Client: My target is a bacterial phage-related protein: MTWNIEFYNDSVEEAILEMPPKIQARMLRLLELIEEHGANLGPPHTESMGDGLFEIRAKAKEGIGRSLYCYMKGRHIIVLLAFVKKSSKTPRSELELARKRKSEVENEHSKPKK

The starting antibody Fv is: VH: QVQLQESGPGLVKPSETLSLTCTVSGFSVSEHIWHWVRQAPGKGLEWLGVIYPSGKTAYNTPFTSRLTISVDTSKNQFSLKLSSVTAADTAVYYCARSNSLSFAHWGQGTLVTVSS VL: EIVLTQSPDFQSVTPKEKVTITCRASQSDSGLMHWYQQKPDQSPKLLIKHTSNLESGIPSRFSGSGSGTDFTLTINSLEAEDAATYYCQQHEGVLFTFGQGTKLEIK

How does it sit?

Consultant: The structures and outcomes here all come from computation, with no affinity measured. Numbering runs sequentially along each chain.

The antibody lies on a mostly helical, acidic surface. Heavy-chain His32, Ile33, Pro53 and Arg97 gather around target Asp10, while other heavy-chain loop residues meet target Glu13, Glu14 and Glu18. Both chains touch target Leu17, and the light-chain loops extend across target Gln24, Glu32 and Glu35.

Client: Will the target be bound less tightly with arginine in place of light-chain His50 and tyrosine in place of light-chain Asn53?

Consultant: Yes, far less tightly, by prediction. Both original residues hydrogen-bond to target Glu35, and the mutant has no reliable pose. The larger side chains may crowd that site, but neither can be blamed alone.

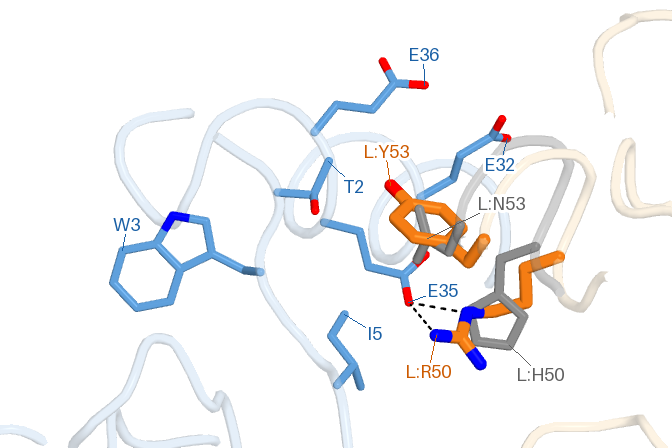
Light-chain Arg50 and Tyr53 near target Trp3, Glu32 and Glu35, with old side chains gray, new ones orange and target residues blue. These views use one predicted model apiece and draw its polar contacts as dashes; the description keeps to bonds found in a majority of the models.

Client: Is aspartate in place of heavy-chain Ser54 likely to strengthen binding?

Consultant: No, it is predicted to weaken it greatly. This CDR-H2 serine hydrogen-bonds to target Glu14 through both backbone and side chain. No dependable placement emerges for the mutant, plausibly because a hydrogen-bond donor becomes an acid facing another acid.

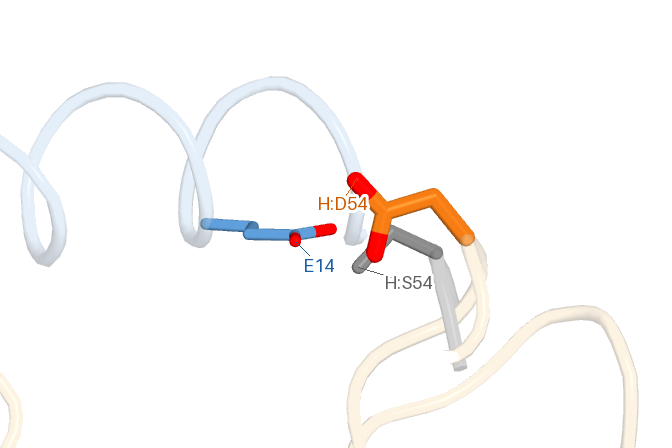
Aspartate in place of heavy-chain Ser54, beside target Glu14.

Client: What is the expected affinity change with threonine in place of heavy-chain Tyr52 and lysine in place of light-chain Asn53?

Consultant: An increase, and this mutant becomes the incumbent. The tyrosine rests against target Glu14 and Leu17; threonine gives up Leu17 but adds a hydrogen bond to Glu14. The lysine trades asparagine's bond to target Glu35 for bonds to target Asn4 and the Trp3 backbone. A compact hydroxyl and a long positive side chain both seem suited to this acidic surface, though their contributions cannot be separated.

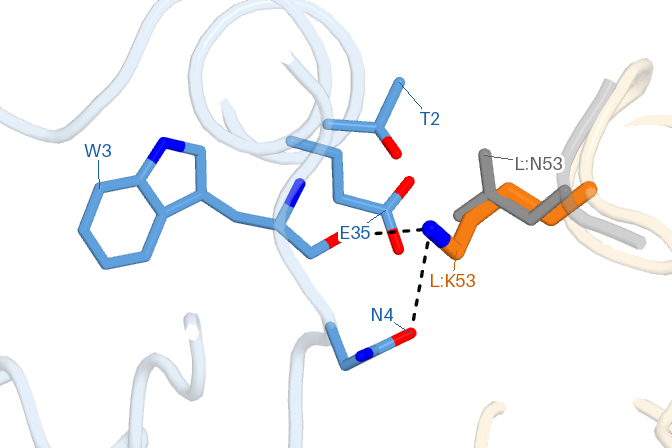
Lysine in place of light-chain Asn53, with target Trp3, Asn4 and Glu35.

Client: Take threonine in place of heavy-chain Pro53 and leucine in place of light-chain Val94. Is the effect on affinity positive, negative, or null?

Consultant: Negative, in the prediction. Threonine keeps proline's contact with target Asp10 and adds hydrogen bonds to target Ser11 and Glu14, while leucine touches target Leu17 as valine does. The incumbent's bond from light-chain Thr51 to target Glu32 disappears. Proline's rigidity may be worth more than the added bonds.

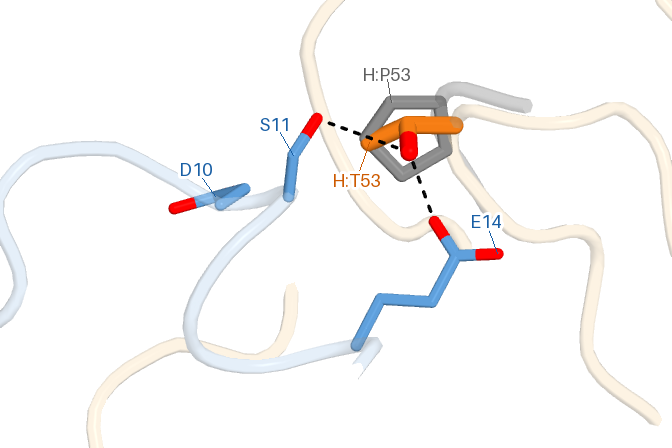
Threonine in place of heavy-chain Pro53, with target Asp10, Ser11 and Glu14.

Client: Will the target be bound less tightly with just tyrosine in place of heavy-chain Pro53?

Consultant: Yes, modelled binding is weaker. Tyrosine still touches target Asp10 and also reaches Ser11 and Glu14 on that helix. Those contacts don't explain the decline, which again suggests that proline helps shape the loop.

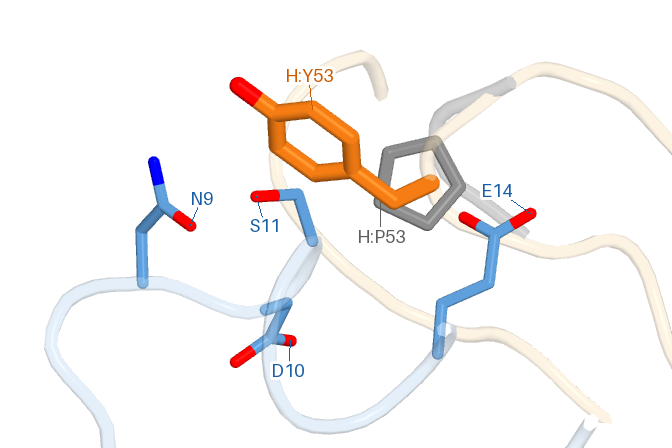
Tyrosine in place of heavy-chain Pro53, with target Asp10, Ser11 and Glu14.

Client: Are tyrosine in place of heavy-chain Ile33 and arginine in place of heavy-chain Pro53 likely to strengthen binding?

Consultant: No, they are predicted to weaken it sharply. The isoleucine fits against target Asp10 and Glu13, and its backbone bonds to that aspartate. The mutant cannot be placed with confidence. Added bulk, loss of the proline, or both could be responsible.

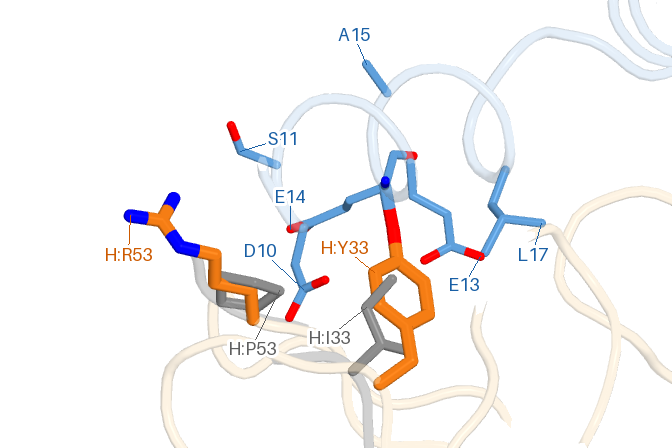
Tyrosine and arginine in place of heavy-chain Ile33 and Pro53, near target Asp10, Glu13 and Glu14.

Client: What affinity change is expected with glutamate in place of heavy-chain His32?

Consultant: A decrease. Histidine hydrogen-bonds to target Asp10; glutamate stays against it without that bond, and the like charges probably repel. Light-chain Thr51 also loses its bond to target Glu32.

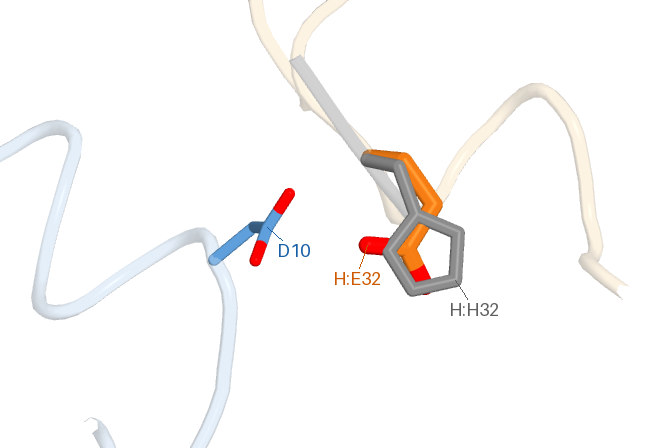
Glutamate in place of heavy-chain His32, beside target Asp10.

Client: Is the effect positive, negative, or null for tyrosine in place of heavy-chain Arg97 and aspartate in place of light-chain Gly93?

Consultant: Strongly negative for computed affinity. The arginine forms a salt bridge with target Asp10, and the glycine's backbone bonds to target Gln24. With no trustworthy pose for the mutant, I can only infer that removing the charge pair or filling the space beside glycine is costly.

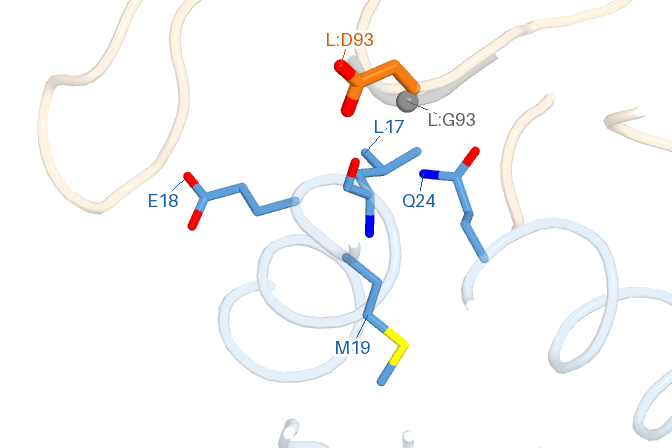
Aspartate in place of light-chain Gly93, near target Leu17, Glu18 and Gln24.

Client: Will binding be looser with aspartate in place of heavy-chain Ser54 and threonine in place of heavy-chain Ser100?

Consultant: Yes, it is predicted to be much looser. Threonine preserves the backbone bond to target Glu13 and adds contact with target Phe7. Aspartate, however, loses serine's bonds to target Glu14 and sits close to both that acid and target Glu18. Given its earlier result alone, aspartate is the likelier cause.

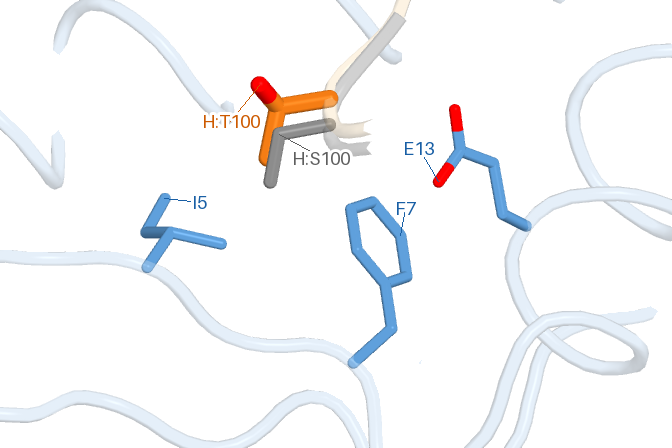
Threonine in place of heavy-chain Ser100, with target Phe7 and Glu13.

Client: Are valine in place of light-chain Asp29 and serine in place of light-chain Lys53 likely to strengthen binding?

Consultant: No, weaker binding is expected. The aspartate only grazes target Ala25, and valine finds no lasting contact. Serine loses lysine's bonds to target Trp3 and Asn4 and merely brushes target Glu35, so its shorter reach may be the problem.

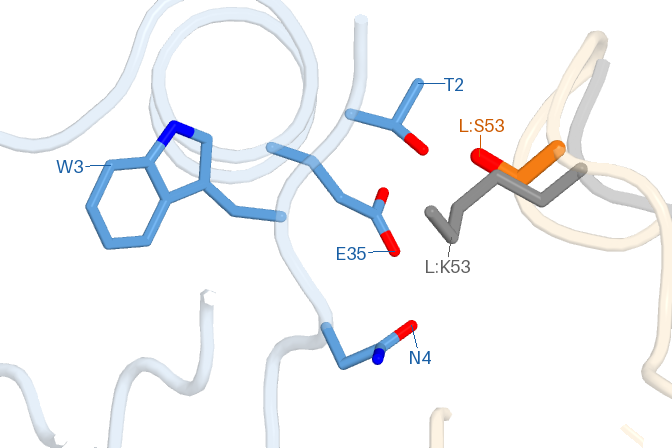
Serine in place of light-chain Lys53, with target Trp3, Asn4 and Glu35.

Client: What is the expected affinity change with aspartate in place of heavy-chain Asn99?

Consultant: None to speak of, so the incumbent stays. There, the asparagine hardly meets target Asp10 and Glu13. Aspartate brings like charge near both, but this CDR-H3 position may be too loosely engaged for that to matter.

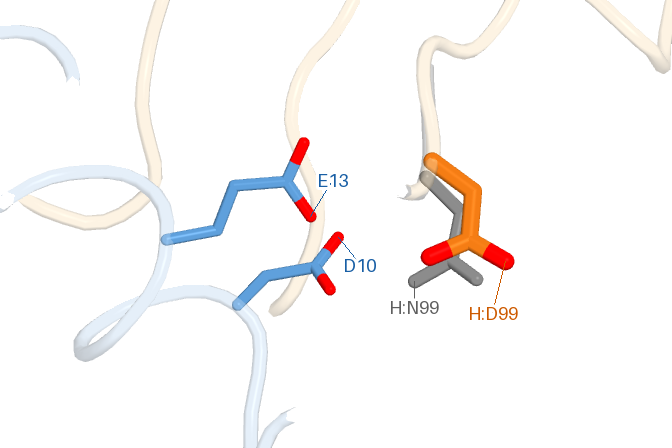
Aspartate in place of heavy-chain Asn99, near target Asp10 and Glu13.

Client: With isoleucine in place of heavy-chain Ser28 and tyrosine in place of light-chain Glu92, is the effect positive, negative, or null?

Consultant: Positive for predicted affinity, and both edits join the incumbent. Neither residue at heavy-chain position 28 holds a steady target contact. In CDR-L3, the glutamate only skims target Gln24, whereas tyrosine lies against target Pro21. Aromatic rings pair well with proline, making this the more plausible source of the gain, although no mutant isolates it.

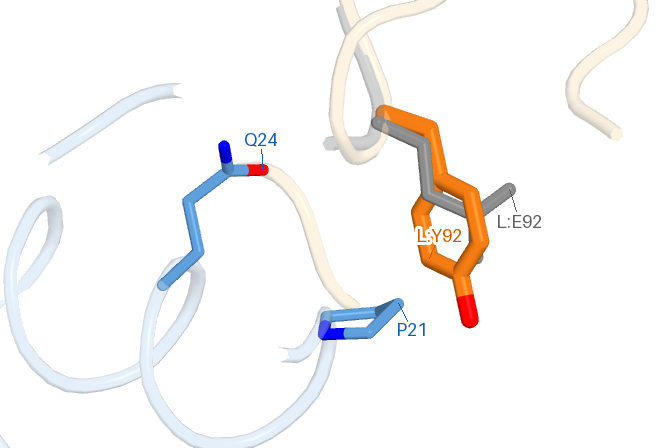
Tyrosine in place of light-chain Glu92, with target Pro21 and Gln24.

Client: Will the target be bound less tightly with lysine in place of light-chain Val94?

Consultant: No, more tightly, as modelled, and the edit is carried forward. Lysine keeps valine's contact with target Leu17 and forms a salt bridge with target Glu18, which heavy-chain Lys56 relinquishes. Light-chain Thr51 regains its bond to target Glu32, while heavy-chain Leu101 and light-chain His91 leave target Leu17. Lysine's hydrocarbon stem and charged tip appear to suit a leucine next to an acid.

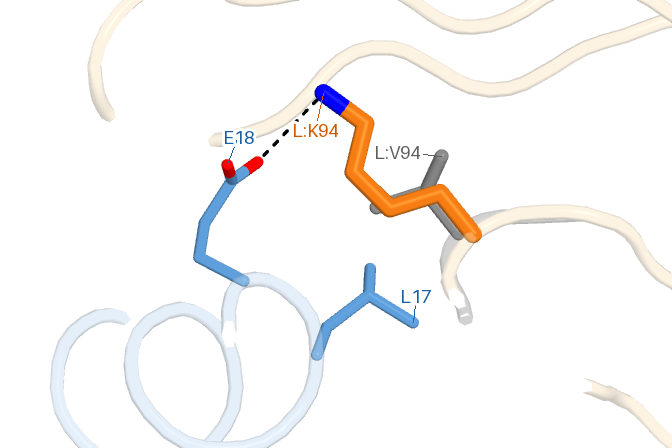
Lysine in place of light-chain Val94, with target Leu17 and Glu18.

Client: Are alanine in place of light-chain Tyr92 and isoleucine in place of light-chain Gly93 likely to strengthen binding?

Consultant: No, the prediction is far weaker binding. The incumbent meets target Pro21 and Gln24 through these residues, and the mutant finds no convincing pose. Alanine removes the ring, while a branched side chain may distort the backbone where glycine sits.

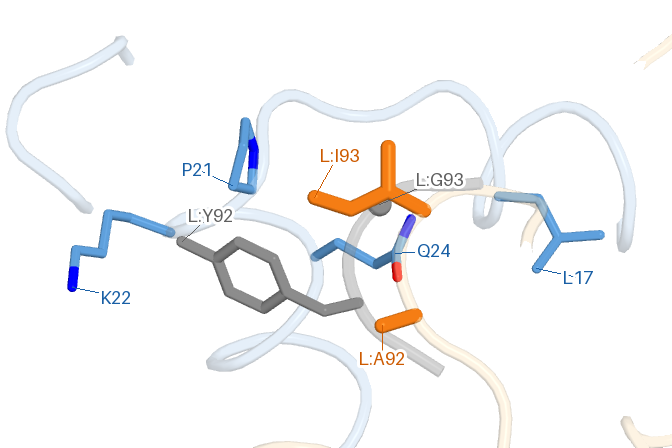
Alanine and isoleucine in place of light-chain Tyr92 and Gly93, near target Pro21 and Gln24.

Client: What affinity change is expected with lysine in place of light-chain Leu32 and glutamine in place of light-chain Tyr92?

Consultant: A large decrease. Lysine gains a salt bridge to target Glu35 but loses leucine's contact with target Leu28, and glutamine gives up target Pro21. Light-chain His50, Thr51 and Lys53 lose contacts too. The new charge pair apparently cannot repay the lost packing.

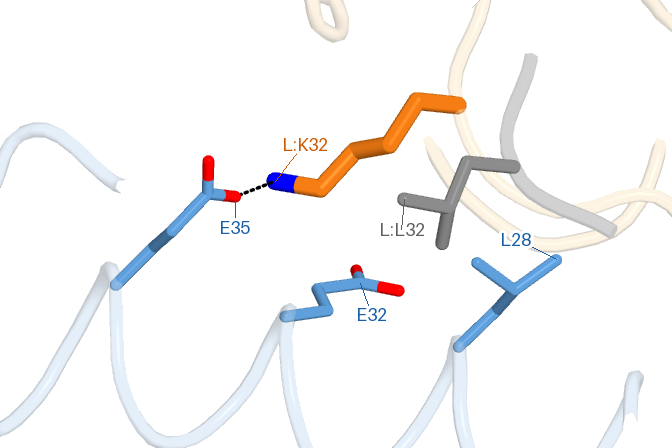
Lysine in place of light-chain Leu32, with target Leu28, Glu32 and Glu35.

Client: Is the effect of glutamate in place of heavy-chain Leu101 positive, negative, or null?

Consultant: Essentially null for predicted affinity, so leucine stays. Glutamate retains the backbone bond to target Glu13 and the contact with target Leu28, which may matter more than its unfavorable charge beside that acid. Gains and losses elsewhere may also cancel.

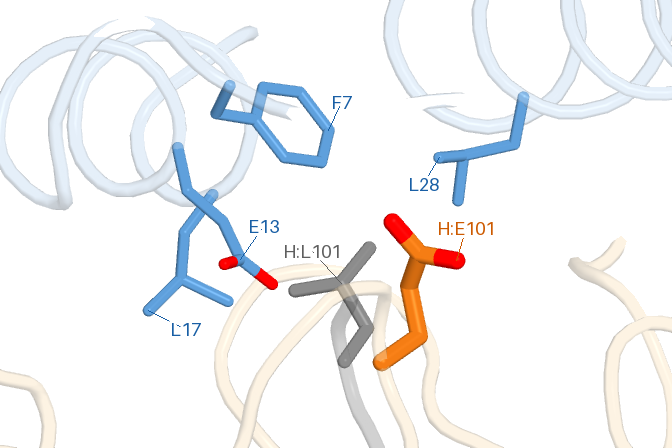
Glutamate in place of heavy-chain Leu101, with target Glu13, Leu17 and Leu28.

Client: Will binding be looser with glutamine in place of light-chain His50 and threonine in place of light-chain Tyr92?

Consultant: Yes, by prediction. Glutamine loses histidine's hydrogen bond to target Glu35, threonine loses the ring's contact with target Pro21, and light-chain Lys53 lets go of target Asn4. Either edit could account for the decline.

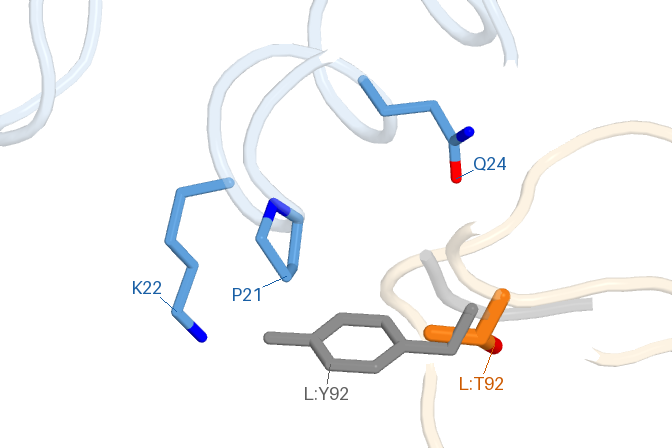
Threonine in place of light-chain Tyr92, with target Pro21, Lys22 and Gln24.

Client: Are isoleucine in place of light-chain Leu32 and leucine in place of light-chain His91 likely to strengthen binding?

Consultant: No, they are predicted to be about neutral, and neither is kept. Isoleucine preserves the contacts with target Leu28 and Glu32. The new leucine touches target Gln24 as histidine does and picks up target Leu17, which light-chain Lys94 loses. It looks like an even exchange.

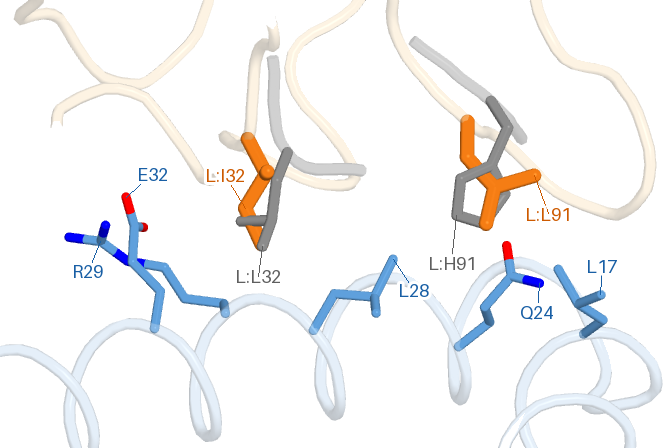
Isoleucine and leucine in place of light-chain Leu32 and His91, with target Leu17, Gln24, Leu28 and Glu32.

Client: Which design ranks highest overall?

Consultant: The incumbent carrying heavy-chain Ile28 and Thr52 with light-chain Lys53, Tyr92 and Lys94. Its interface is confidently modelled, and its predicted binding is far better than the start's. Its sequence is: VH: QVQLQESGPGLVKPSETLSLTCTVSGFIVSEHIWHWVRQAPGKGLEWLGVITPSGKTAYNTPFTSRLTISVDTSKNQFSLKLSSVTAADTAVYYCARSNSLSFAHWGQGTLVTVSS VL: EIVLTQSPDFQSVTPKEKVTITCRASQSDSGLMHWYQQKPDQSPKLLIKHTSKLESGIPSRFSGSGSGTDFTLTINSLEAEDAATYYCQQHYGKLFTFGQGTKLEIK

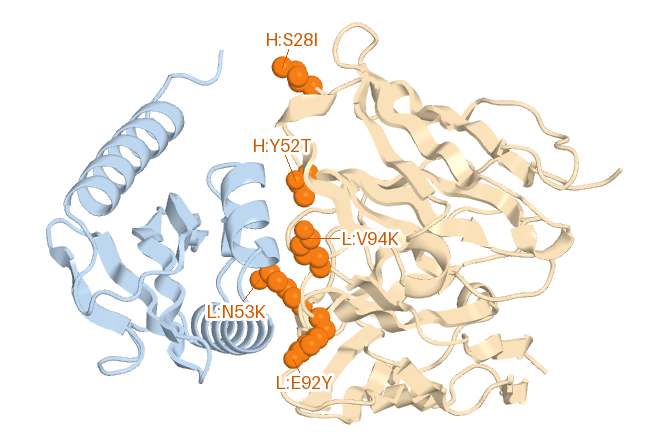
The whole final complex, with the target pale blue, the binder pale orange and side chains that differ from the start as orange spheres.

Client: What does this target want from a binder?

Consultant: The predictions favor hydrogen-bond donors and well-placed positive charges facing its acids. Heavy-chain His32 and Arg97 hold target Asp10, and the small hydroxyl side chains of heavy-chain Thr52 and Ser54 hold target Glu14. Light-chain Lys94 pairs with target Glu18, while light-chain His50 and Lys53 meet target Glu35, the lysine also reaching target Trp3 and Asn4.

They also favor covering the nonpolar spots, with a ring at light-chain 92 against target Pro21 and an aliphatic side chain at light-chain 32 against target Leu28. Heavy-chain Pro53 appears worth keeping, as do heavy-chain Ile33 and light-chain Gly93, though evidence for those two comes only from paired edits.

They disfavor acids at heavy-chain 32 and 54, where side chains bond to target acids, yet tolerate them at heavy-chain 99 and 101. Extra contacts, even a salt bridge, tend not to pay when they come at the expense of the proline or of existing packing.